The starting design was a nanobody that sat against strands and loops of a YhcH/YjgK/YiaL family protein from Mammaliicoccus. Every structure and effect described here is a structural model's prediction, plausible but unverified by experiment.

Target sequence: MIIDELKNIDLYKSVIPKEIYDDIKTNLNGTTNNEIIKNFIHYKTESEKPFEQHQKYIDLHIMIEGKEFIGMVGENSYIIEKAYEEQDDFSLGKPKNKDYLITPFNENQFVIFFQGEAHKVGWTNNDESNEVEKIVYKFE

Starting nanobody: QVQLQESGGGLVQAGGSLRLSCAASGSVSNLNFLTWYRQAPGKQREWVATMLDPRQLIYASSVEGRFTLSRDNAKNTVYLQMNSLKPEDTAVYYCNLRYQLQRYWGQGTQVTVSS

Folding the sequences together gives this model.
């Protein structure tokens, strides 16, 4: 997992496809290219969220508006409860114990979840629920 | 360097229609990331709809099927067509543009829906 301020995105050029990097540099405003997977997502944060895992896509999230908490656990510390579904590129599960990474994810930050990194998003972690707006890129 | 001006608000009866406009001026060449928000008195600002790169038009569930985004590139203007208006739609409507690492806000336009 990588998490940093969006202003530092240039430090990560080697791990981000050029077209996605270029789109980020225009503040998501500069491309009509249909070759990138780019989704606008809006939701309200919740007190309980499942952990999920991807095998095909790397996910790059940009927080546009709002705040959430991220939980992240390595593959060796993760128990699969719902087997991987290739169509939707996910499995569901839980960490083996409560010793997993927790971090706030704030406006103008980005996070990259690599393949096999089990994570939860949209989580309040005992804060008040709030509205979240994100852009999510997916790439291999 | 970029200014946004909302217009088209007013008083309308429930079931009526309004078209809001967000006109952009200054050093701006596209409106590829434009969002409408609304704020009713005593409430938090609420997301309404987003135009992200003209291929994605995304609506809040409370307005989906009633509100429609469109754009006129020659006028640098995004429209919010609001049909089947309800008293709950009463608010000040704001447009917001994300452009070249900045956020720009209009001053808002009042929409009042009477029962």
């Amino acid at each position: 997992m990588i998490i940093d301020e969006l202003k530092n995105i240039d430090l990560y050029k080697s791990v981000i496809p050029k077209e996605i990097y270029d789109d980020i540099k225009t503040n998501l405003n500069g491309t009509t290219n249909n070759e990138i997977i780019k989704n606008f997502i809006h939701y309200k944060t919740e007190s309980e969220k499942p952990f999920e895992q991807h095998q095909k896509y790397i996910d790059l999230h940009i927080m546009i508006e709002g705040k959430e908490f991220i939980g992240m656990v390595g593959e060796n510390s993760y128990i699969i409860e719902k087997a991987y579904e290739e169509q939707d590129d996910f499995s569901l599960g839980k960490p083996k114990n409560k010793d997993y990474l927790i971090t706030p994810f704030n406006e103008n930050q980005f996070v990259i979840f690599f393949q096999g990194e089990a994570h939860k998003v949209g989580w309040t972690n005992n804060d008040e629920s709030n509205e979240v707006e994100k852009i999510v890129y997916k790439f291999e | 360097q970029v200014q946004l001006q909302e217009s088209g608000g007013g008083l309308v009866q429930a079931g009526g229609s309004l078209r809001l406009s967000c006109a952009a001026s200054g050093s701006v060449s596209n409106l590829n990331f434009l969002t409408w928000y609304r704020q009713a008195p005593g409430k938090q600002r609420e997301w309404v709809a987003t135009m992200l790169d003209p291929r994605q038009l995304i609506y809040a569930s409370s307005v989906e099927g009633r509100f429609t985004l469109s754009r006129d590139n020659a006028k640098n203007t995004v429209y919010l067509q609001m049909n089947s208006l309800k008293p709950e739609d009463t608010a000040v409507y704001y447009c917001n543009l994300r452009y070249q690492l900045q956020r720009y806000w209009g001053q808002g336009t009042q929409v009042t829906v009477s029962s």

Numbering runs sequentially along each chain, not by an antibody scheme. The binder's Phe33, in CDR1, rested on the target's Leu28, Phe40 and Ile64. Framework Trp47 and CDR2 residues Thr50, Leu52 and Ile58 also gathered around the target's Phe40. At the polar margins, the binder's Asn32 hydrogen-bonded to target Asn29, while Arg98 and Arg103 in CDR3 formed salt bridges with target glutamates.

In trial 1, the Leu52Val/Arg55Leu/Arg98Ser variant was predicted to recognize the target far more poorly than the start. Leu52 had lain against target Lys38, Phe40 and Ile135, Arg55 had bonded to target Asn33 and Asn34, and Arg98 had reached target Ile64 and Glu107. No reliable pose emerged, and the loss could not be assigned to one change.

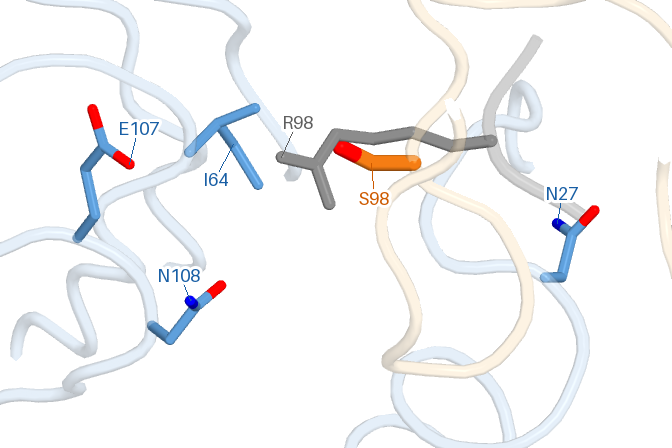
Arg98Ser near target Ile64 and Glu107, with the old side chain gray, the new one orange and target residues blue. Dashes in these pictures mark polar contacts in a single prediction; some don't hold up in repeat predictions, and the text doesn't count them.

In trial 2, Phe33Leu/Tyr99Arg made the binder much less sticky in the model. Phe33 had covered a hydrophobic patch, whereas Tyr99 in CDR3 had only grazed target Asn27 and Asn29. Without a dependable pose, the smaller side chain and the added charge could not be judged separately.

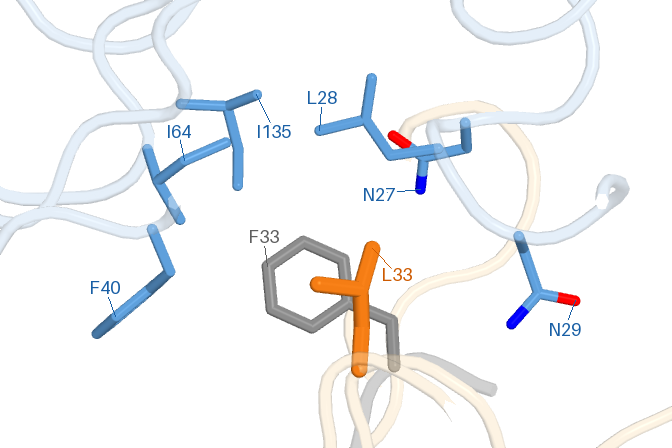
Phe33Leu laid onto the earlier pose, near target Leu28, Phe40 and Ile64.

In trial 3, Phe33Met/Arg55Tyr was predicted to bind about as well as the start, which remained the current lead. Met33 kept target Phe40 and Ile64, exchanging Leu28 for Asn29 and Ile135, while Tyr55 found no lasting contact. This suggested that position 33 needed no aromatic ring and that Arg55's hydrogen bonds were dispensable.

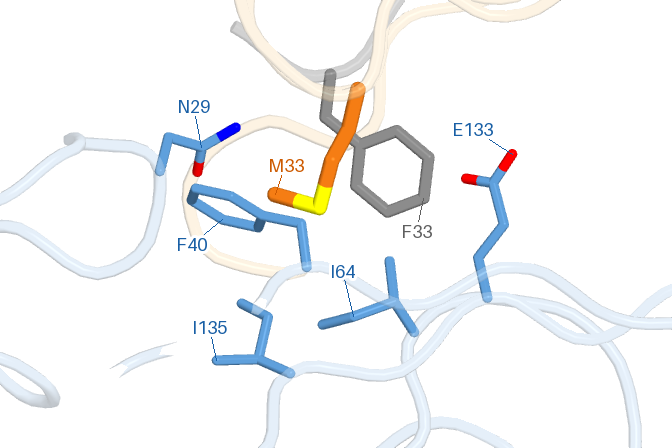
Phe33Met near target Phe40, Ile64 and Ile135, with the old binder laid onto the new pose.

In trial 4, predicted engagement strengthened with Ile58Asn/Arg103Lys, which became the current lead. Asn58 still leaned on target Phe40, and Lys103 preserved the salt bridges to target Glu65 and Glu107. The binder's Asp53 and Arg55 gained hydrogen bonds to target Thr32, so the benefit may have come from a small resettling of CDR2.

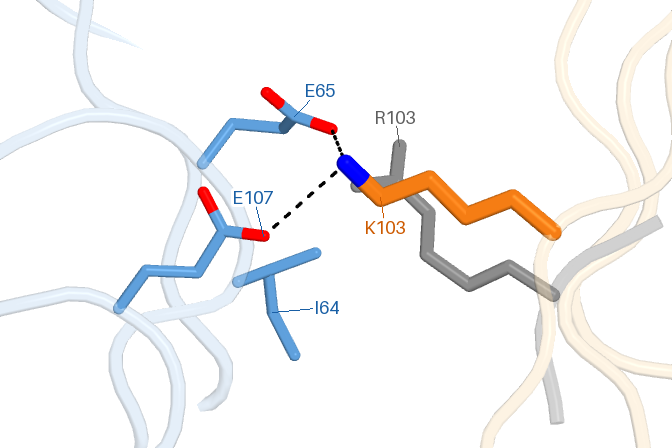
Arg103Lys beside target Ile64, Glu65 and Glu107.

In trial 5, modelled recognition was poorer for Asn32Asp/Arg55Ala/Tyr99Phe than for the current lead. Asp32 lost the hydrogen bonds to target Asn29, plausibly because a carboxylate cannot donate them as an amide can. Ala55 gave up the bond to target Thr32, and the binder's Leu101 left target Asn27, although Phe99 settled against Asn29.

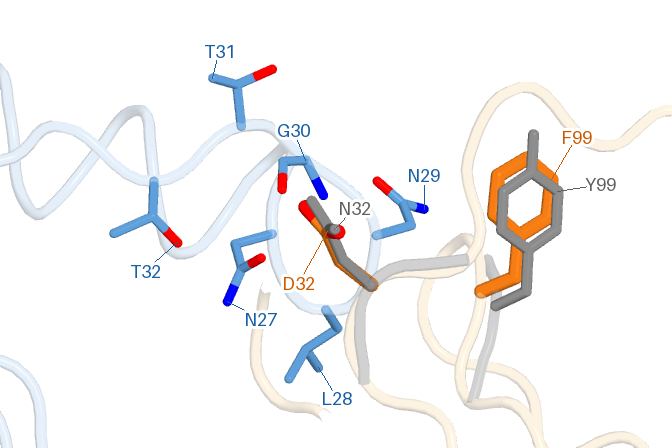
Asn32Asp and Tyr99Phe along the target loop from Asn27 to Thr32.

In trial 6, Phe33Trp/Asn58Ile/Arg98Gly left the binder far less sticky by prediction, with no trustworthy pose. Tryptophan may have crowded the patch that Phe33 occupied, and glycine removed the side chain that had reached target Ile64 and Glu65. Ile58 merely restored the starting residue beside target Phe40.

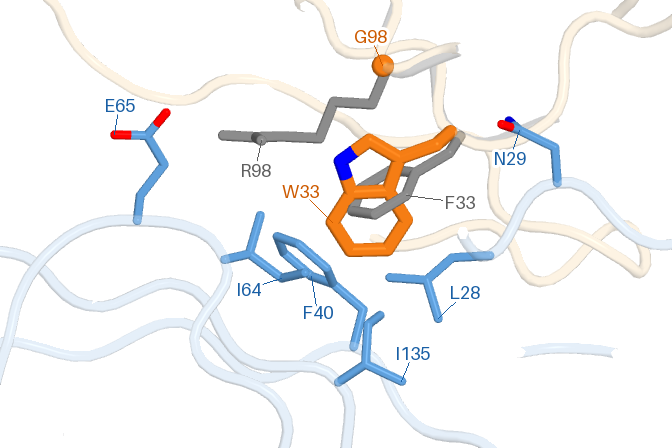
Phe33Trp and Arg98Gly laid onto the earlier pose, near target Phe40, Ile64 and Glu65.

In trial 7, Asn30Ser/Gln56Asn was expected to bind far better and became the current lead. Ser30 in CDR1 only brushed target Asn29, as its predecessor had, and the shorter Asn56 lost a hydrogen bond to the backbone of target Lys38. Elsewhere, the binder's Asp53 gained contact with target Thr31, and the backbone of its Gln100 bonded to Asn29. These modest differences did not readily explain so large a gain.

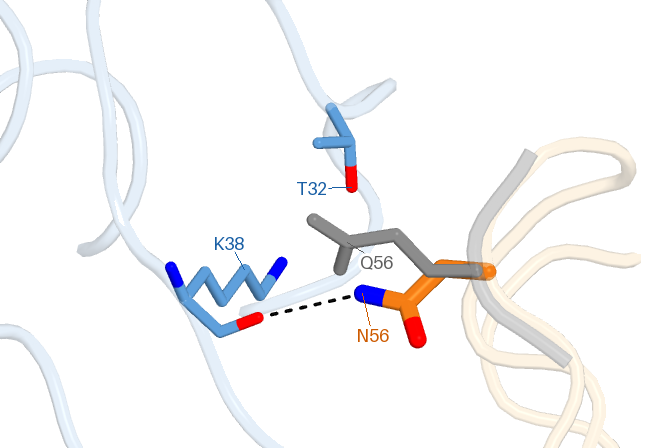
Gln56Asn near target Thr32 and Lys38.

In trial 8, computed engagement fell sharply with Asn32Asp/Leu101Gly. The binder's Asn32 had bonded to target Asn29 and Gly30, and Leu101 had rested on target Asn27, but neither replacement held a contact. Asp53 and Gln100 also lost bonds to that target loop, suggesting that the grip on it had loosened broadly.

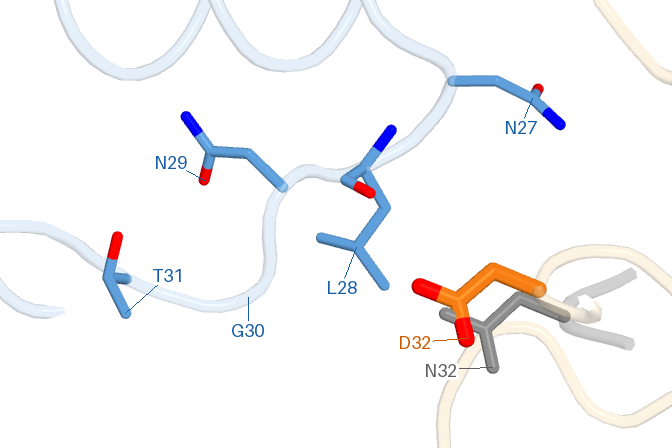
Asn32Asp beside target Asn29, Gly30 and Thr31.

In trial 9, the Asp53Gln/Asn58Trp/Gln100His variant showed much poorer predicted recognition. Asp53 had fitted against target Thr31 and hydrogen-bonded to Thr32, Asn58 had touched target Phe40, and Gln100 had bonded through its backbone. All the replacements were bulkier, but with no credible pose, crowding remained a guess.

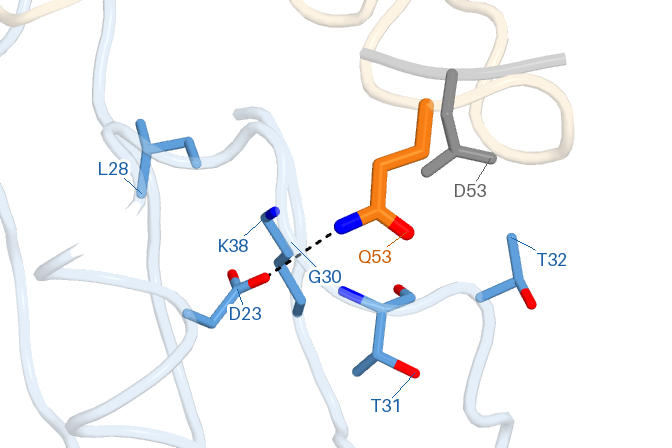
Asp53Gln near target Thr31, Thr32 and Lys38.

In trial 10, Arg98His/Leu101Glu greatly reduced modelled stickiness. His98 kept the backbone bond to target Asn29 but lost arginine's hold on Ile64 and its salt bridge to Glu65. Glu101 scarcely reached target Asn27, and its negative charge may have been unwelcome near the target's glutamates.

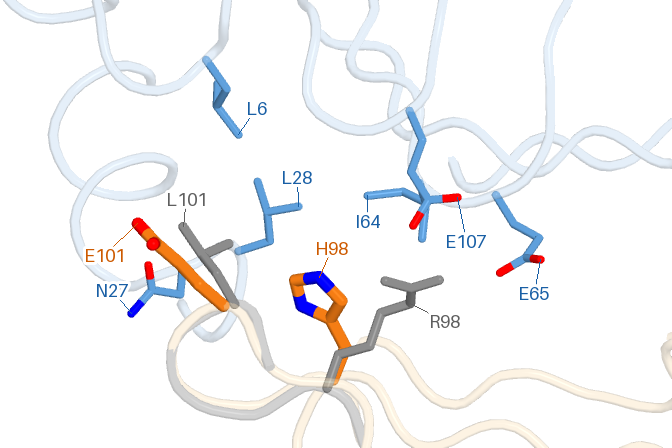
Arg98His and Leu101Glu near target Asn27, Ile64, Glu65 and Glu107.

In trial 11, Leu52Val/Arg98Ser was predicted to bind far worse than the current lead, and the pose shifted. Val52 left target Ile135 for Ile41 and His42, keeping Phe40, while Ser98 hydrogen-bonded to target Glu65 but no longer covered Ile64. The binder's Phe33 lost target Leu28, and its Tyr37 lost a bond to target Glu133. The longer side chains had apparently helped hold the binder in register.

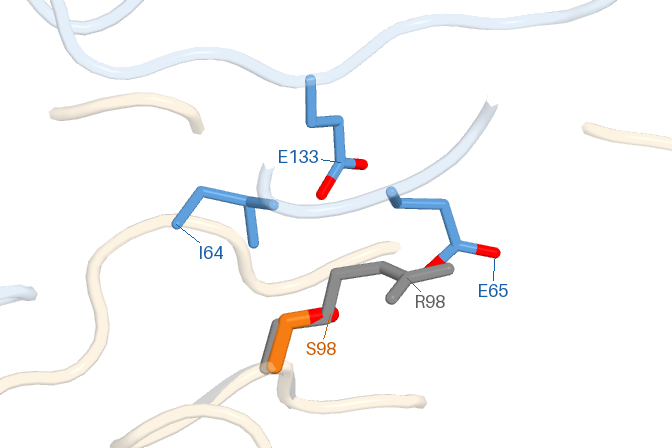
Arg98Ser near target Ile64, Glu65 and Glu133, with the old binder laid onto the new pose.

In trial 12, expected engagement faded greatly with Asn32Ala/Arg55Leu. Ala32 still touched target Asn29 but made none of asparagine's hydrogen bonds, and the binder's Asp53 and Arg98 also lost bonds to that loop. New bonds from its Ser30 and Gln100 did not compensate. Since Arg55 had by then only skimmed the target, position 32 was the likelier cause.

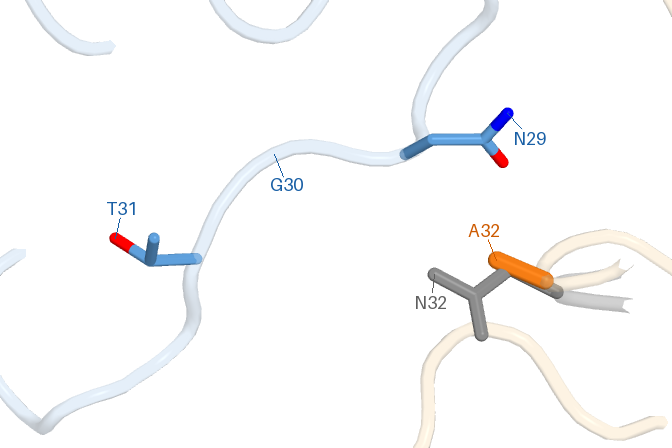
Asn32Ala beside target Asn29, Gly30 and Thr31.

In trial 13, modelled recognition was far poorer for Asn32Gln/Phe33Tyr. Gln32 kept the bond to target Gly30 but lost those to Asn29, suggesting that length mattered as well as the amide. Tyr33 brought a hydroxyl to the hydrophobic patch and lost target Phe40, while the binder's Asp53 drew back from target Thr31 and Thr32.

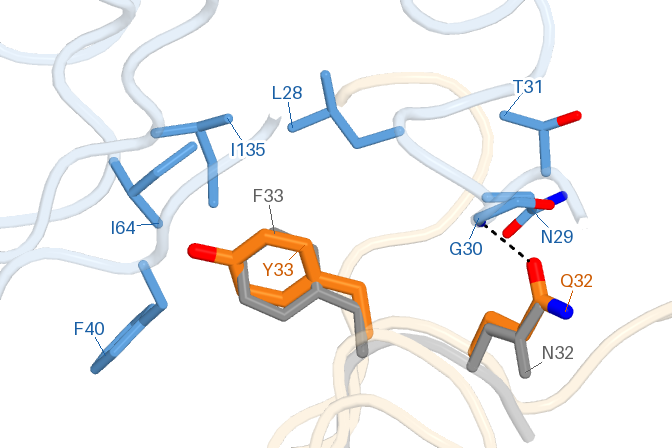
Phe33Tyr and Asn32Gln near target Asn29, Gly30, Phe40 and Ile64.

In trial 14, Ser30Asn/Phe33Asp made the binder much less sticky in the model, leaving no convincing pose. Asn30, at the edge of the interface, had been tolerated in earlier leads. Asp33 was the stronger suspect, since placing a charge among target Leu28, Phe40, Ile64 and Ile135 would cost it its surrounding water.

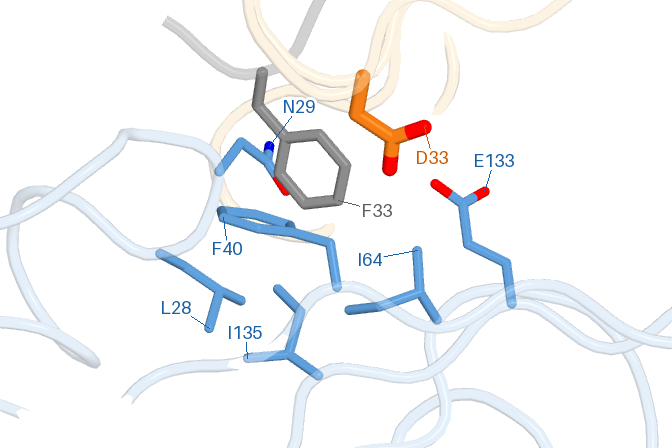
Phe33Asp among target Leu28, Phe40, Ile64 and Ile135.

In trial 15, Phe33Thr/Asp53Glu was expected to bind far worse, and its placement was again uncertain. Threonine was probably too short and polar to replace Phe33 on the hydrophobic patch. Glutamate kept Asp53's charge but may have overshot target Thr32.

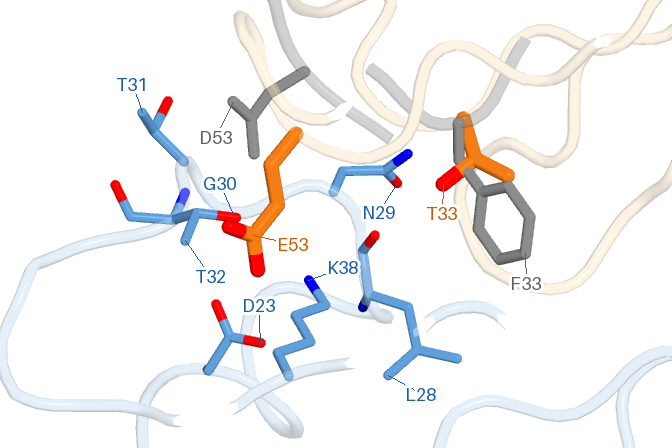
Asp53Glu and Phe33Thr laid onto the earlier pose, near target Leu28, Thr31 and Thr32.

In trial 16, predicted engagement intensified with Phe33Leu/Arg98Trp/Gln100Asp, which became the current lead. Leu33 kept all of Phe33's partners. Trp98 gave up arginine's salt bridge and hydrogen bonds, but spread over target Leu6, Leu28 and Ile64 and bonded to Asn108. Along the target loop, the backbone bond from position 100 moved from Asn29 to Asn27, and the binder's Asn32 moved from Asn29 to Leu28. Broader hydrophobic cover may explain the gain, though no change was tested alone. Phe33Leu had also appeared in trial 2, so its effect evidently depended on the residues around it.

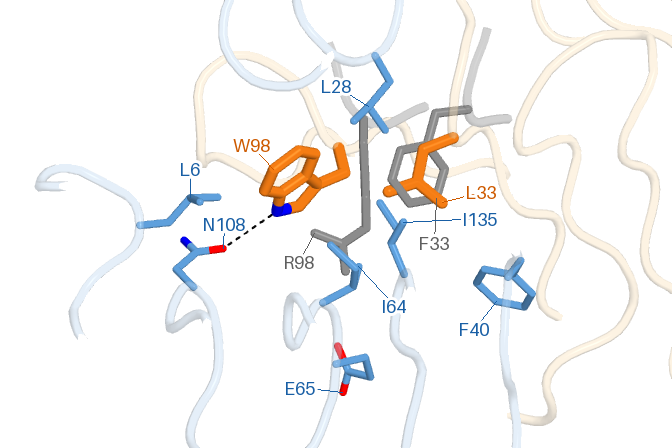
Phe33Leu and Arg98Trp among target Leu6, Leu28, Phe40, Ile64 and Asn108.

This was the best design overall, carrying Asn30Ser/Phe33Leu/Gln56Asn/Ile58Asn/Arg98Trp/Gln100Asp/Arg103Lys. It had a confidently modelled interface and was predicted to bind far better than the start.

Final nanobody: QVQLQESGGGLVQAGGSLRLSCAASGSVSSLNLLTWYRQAPGKQREWVATMLDPRNLNYASSVEGRFTLSRDNAKNTVYLQMNSLKPEDTAVYYCNLWYDLQKYWGQGTQVTVSS

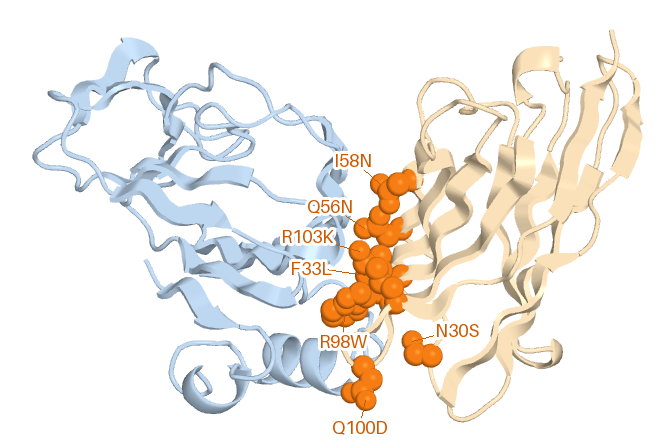
The whole final complex, with the target pale blue, the binder pale orange and side chains differing from the start as orange spheres.

The predictions favored a binder that covered the target's hydrophobic surface of Leu6, Leu28, Phe40, Ile64 and Ile135. Binder position 33 suited a nonpolar side chain of moderate size, namely Phe, Met or, in a suitable setting, Leu. Position 98 suited one long enough to reach target Ile64, with Trp in the best design and Arg before it. Trp47, Thr50, Leu52 and Asn58 completed the cover of target Phe40.

Around that core, the predictions favored Asn32 and Ser30 against the target's Asn27 to Gly30 loop, Asp53 near target Thr32 and Lys38, Leu at 101, and a positive charge at 103 facing target Glu65 and Glu107. Short polar Asn served at 56, and position 55 appeared less demanding. Choices to avoid, although each was seen only alongside other changes, were polar or oversized residues at 33, Gly, Ser or His at 98, Val at 52, longer side chains at 53, and replacements for Asn32 or Leu101.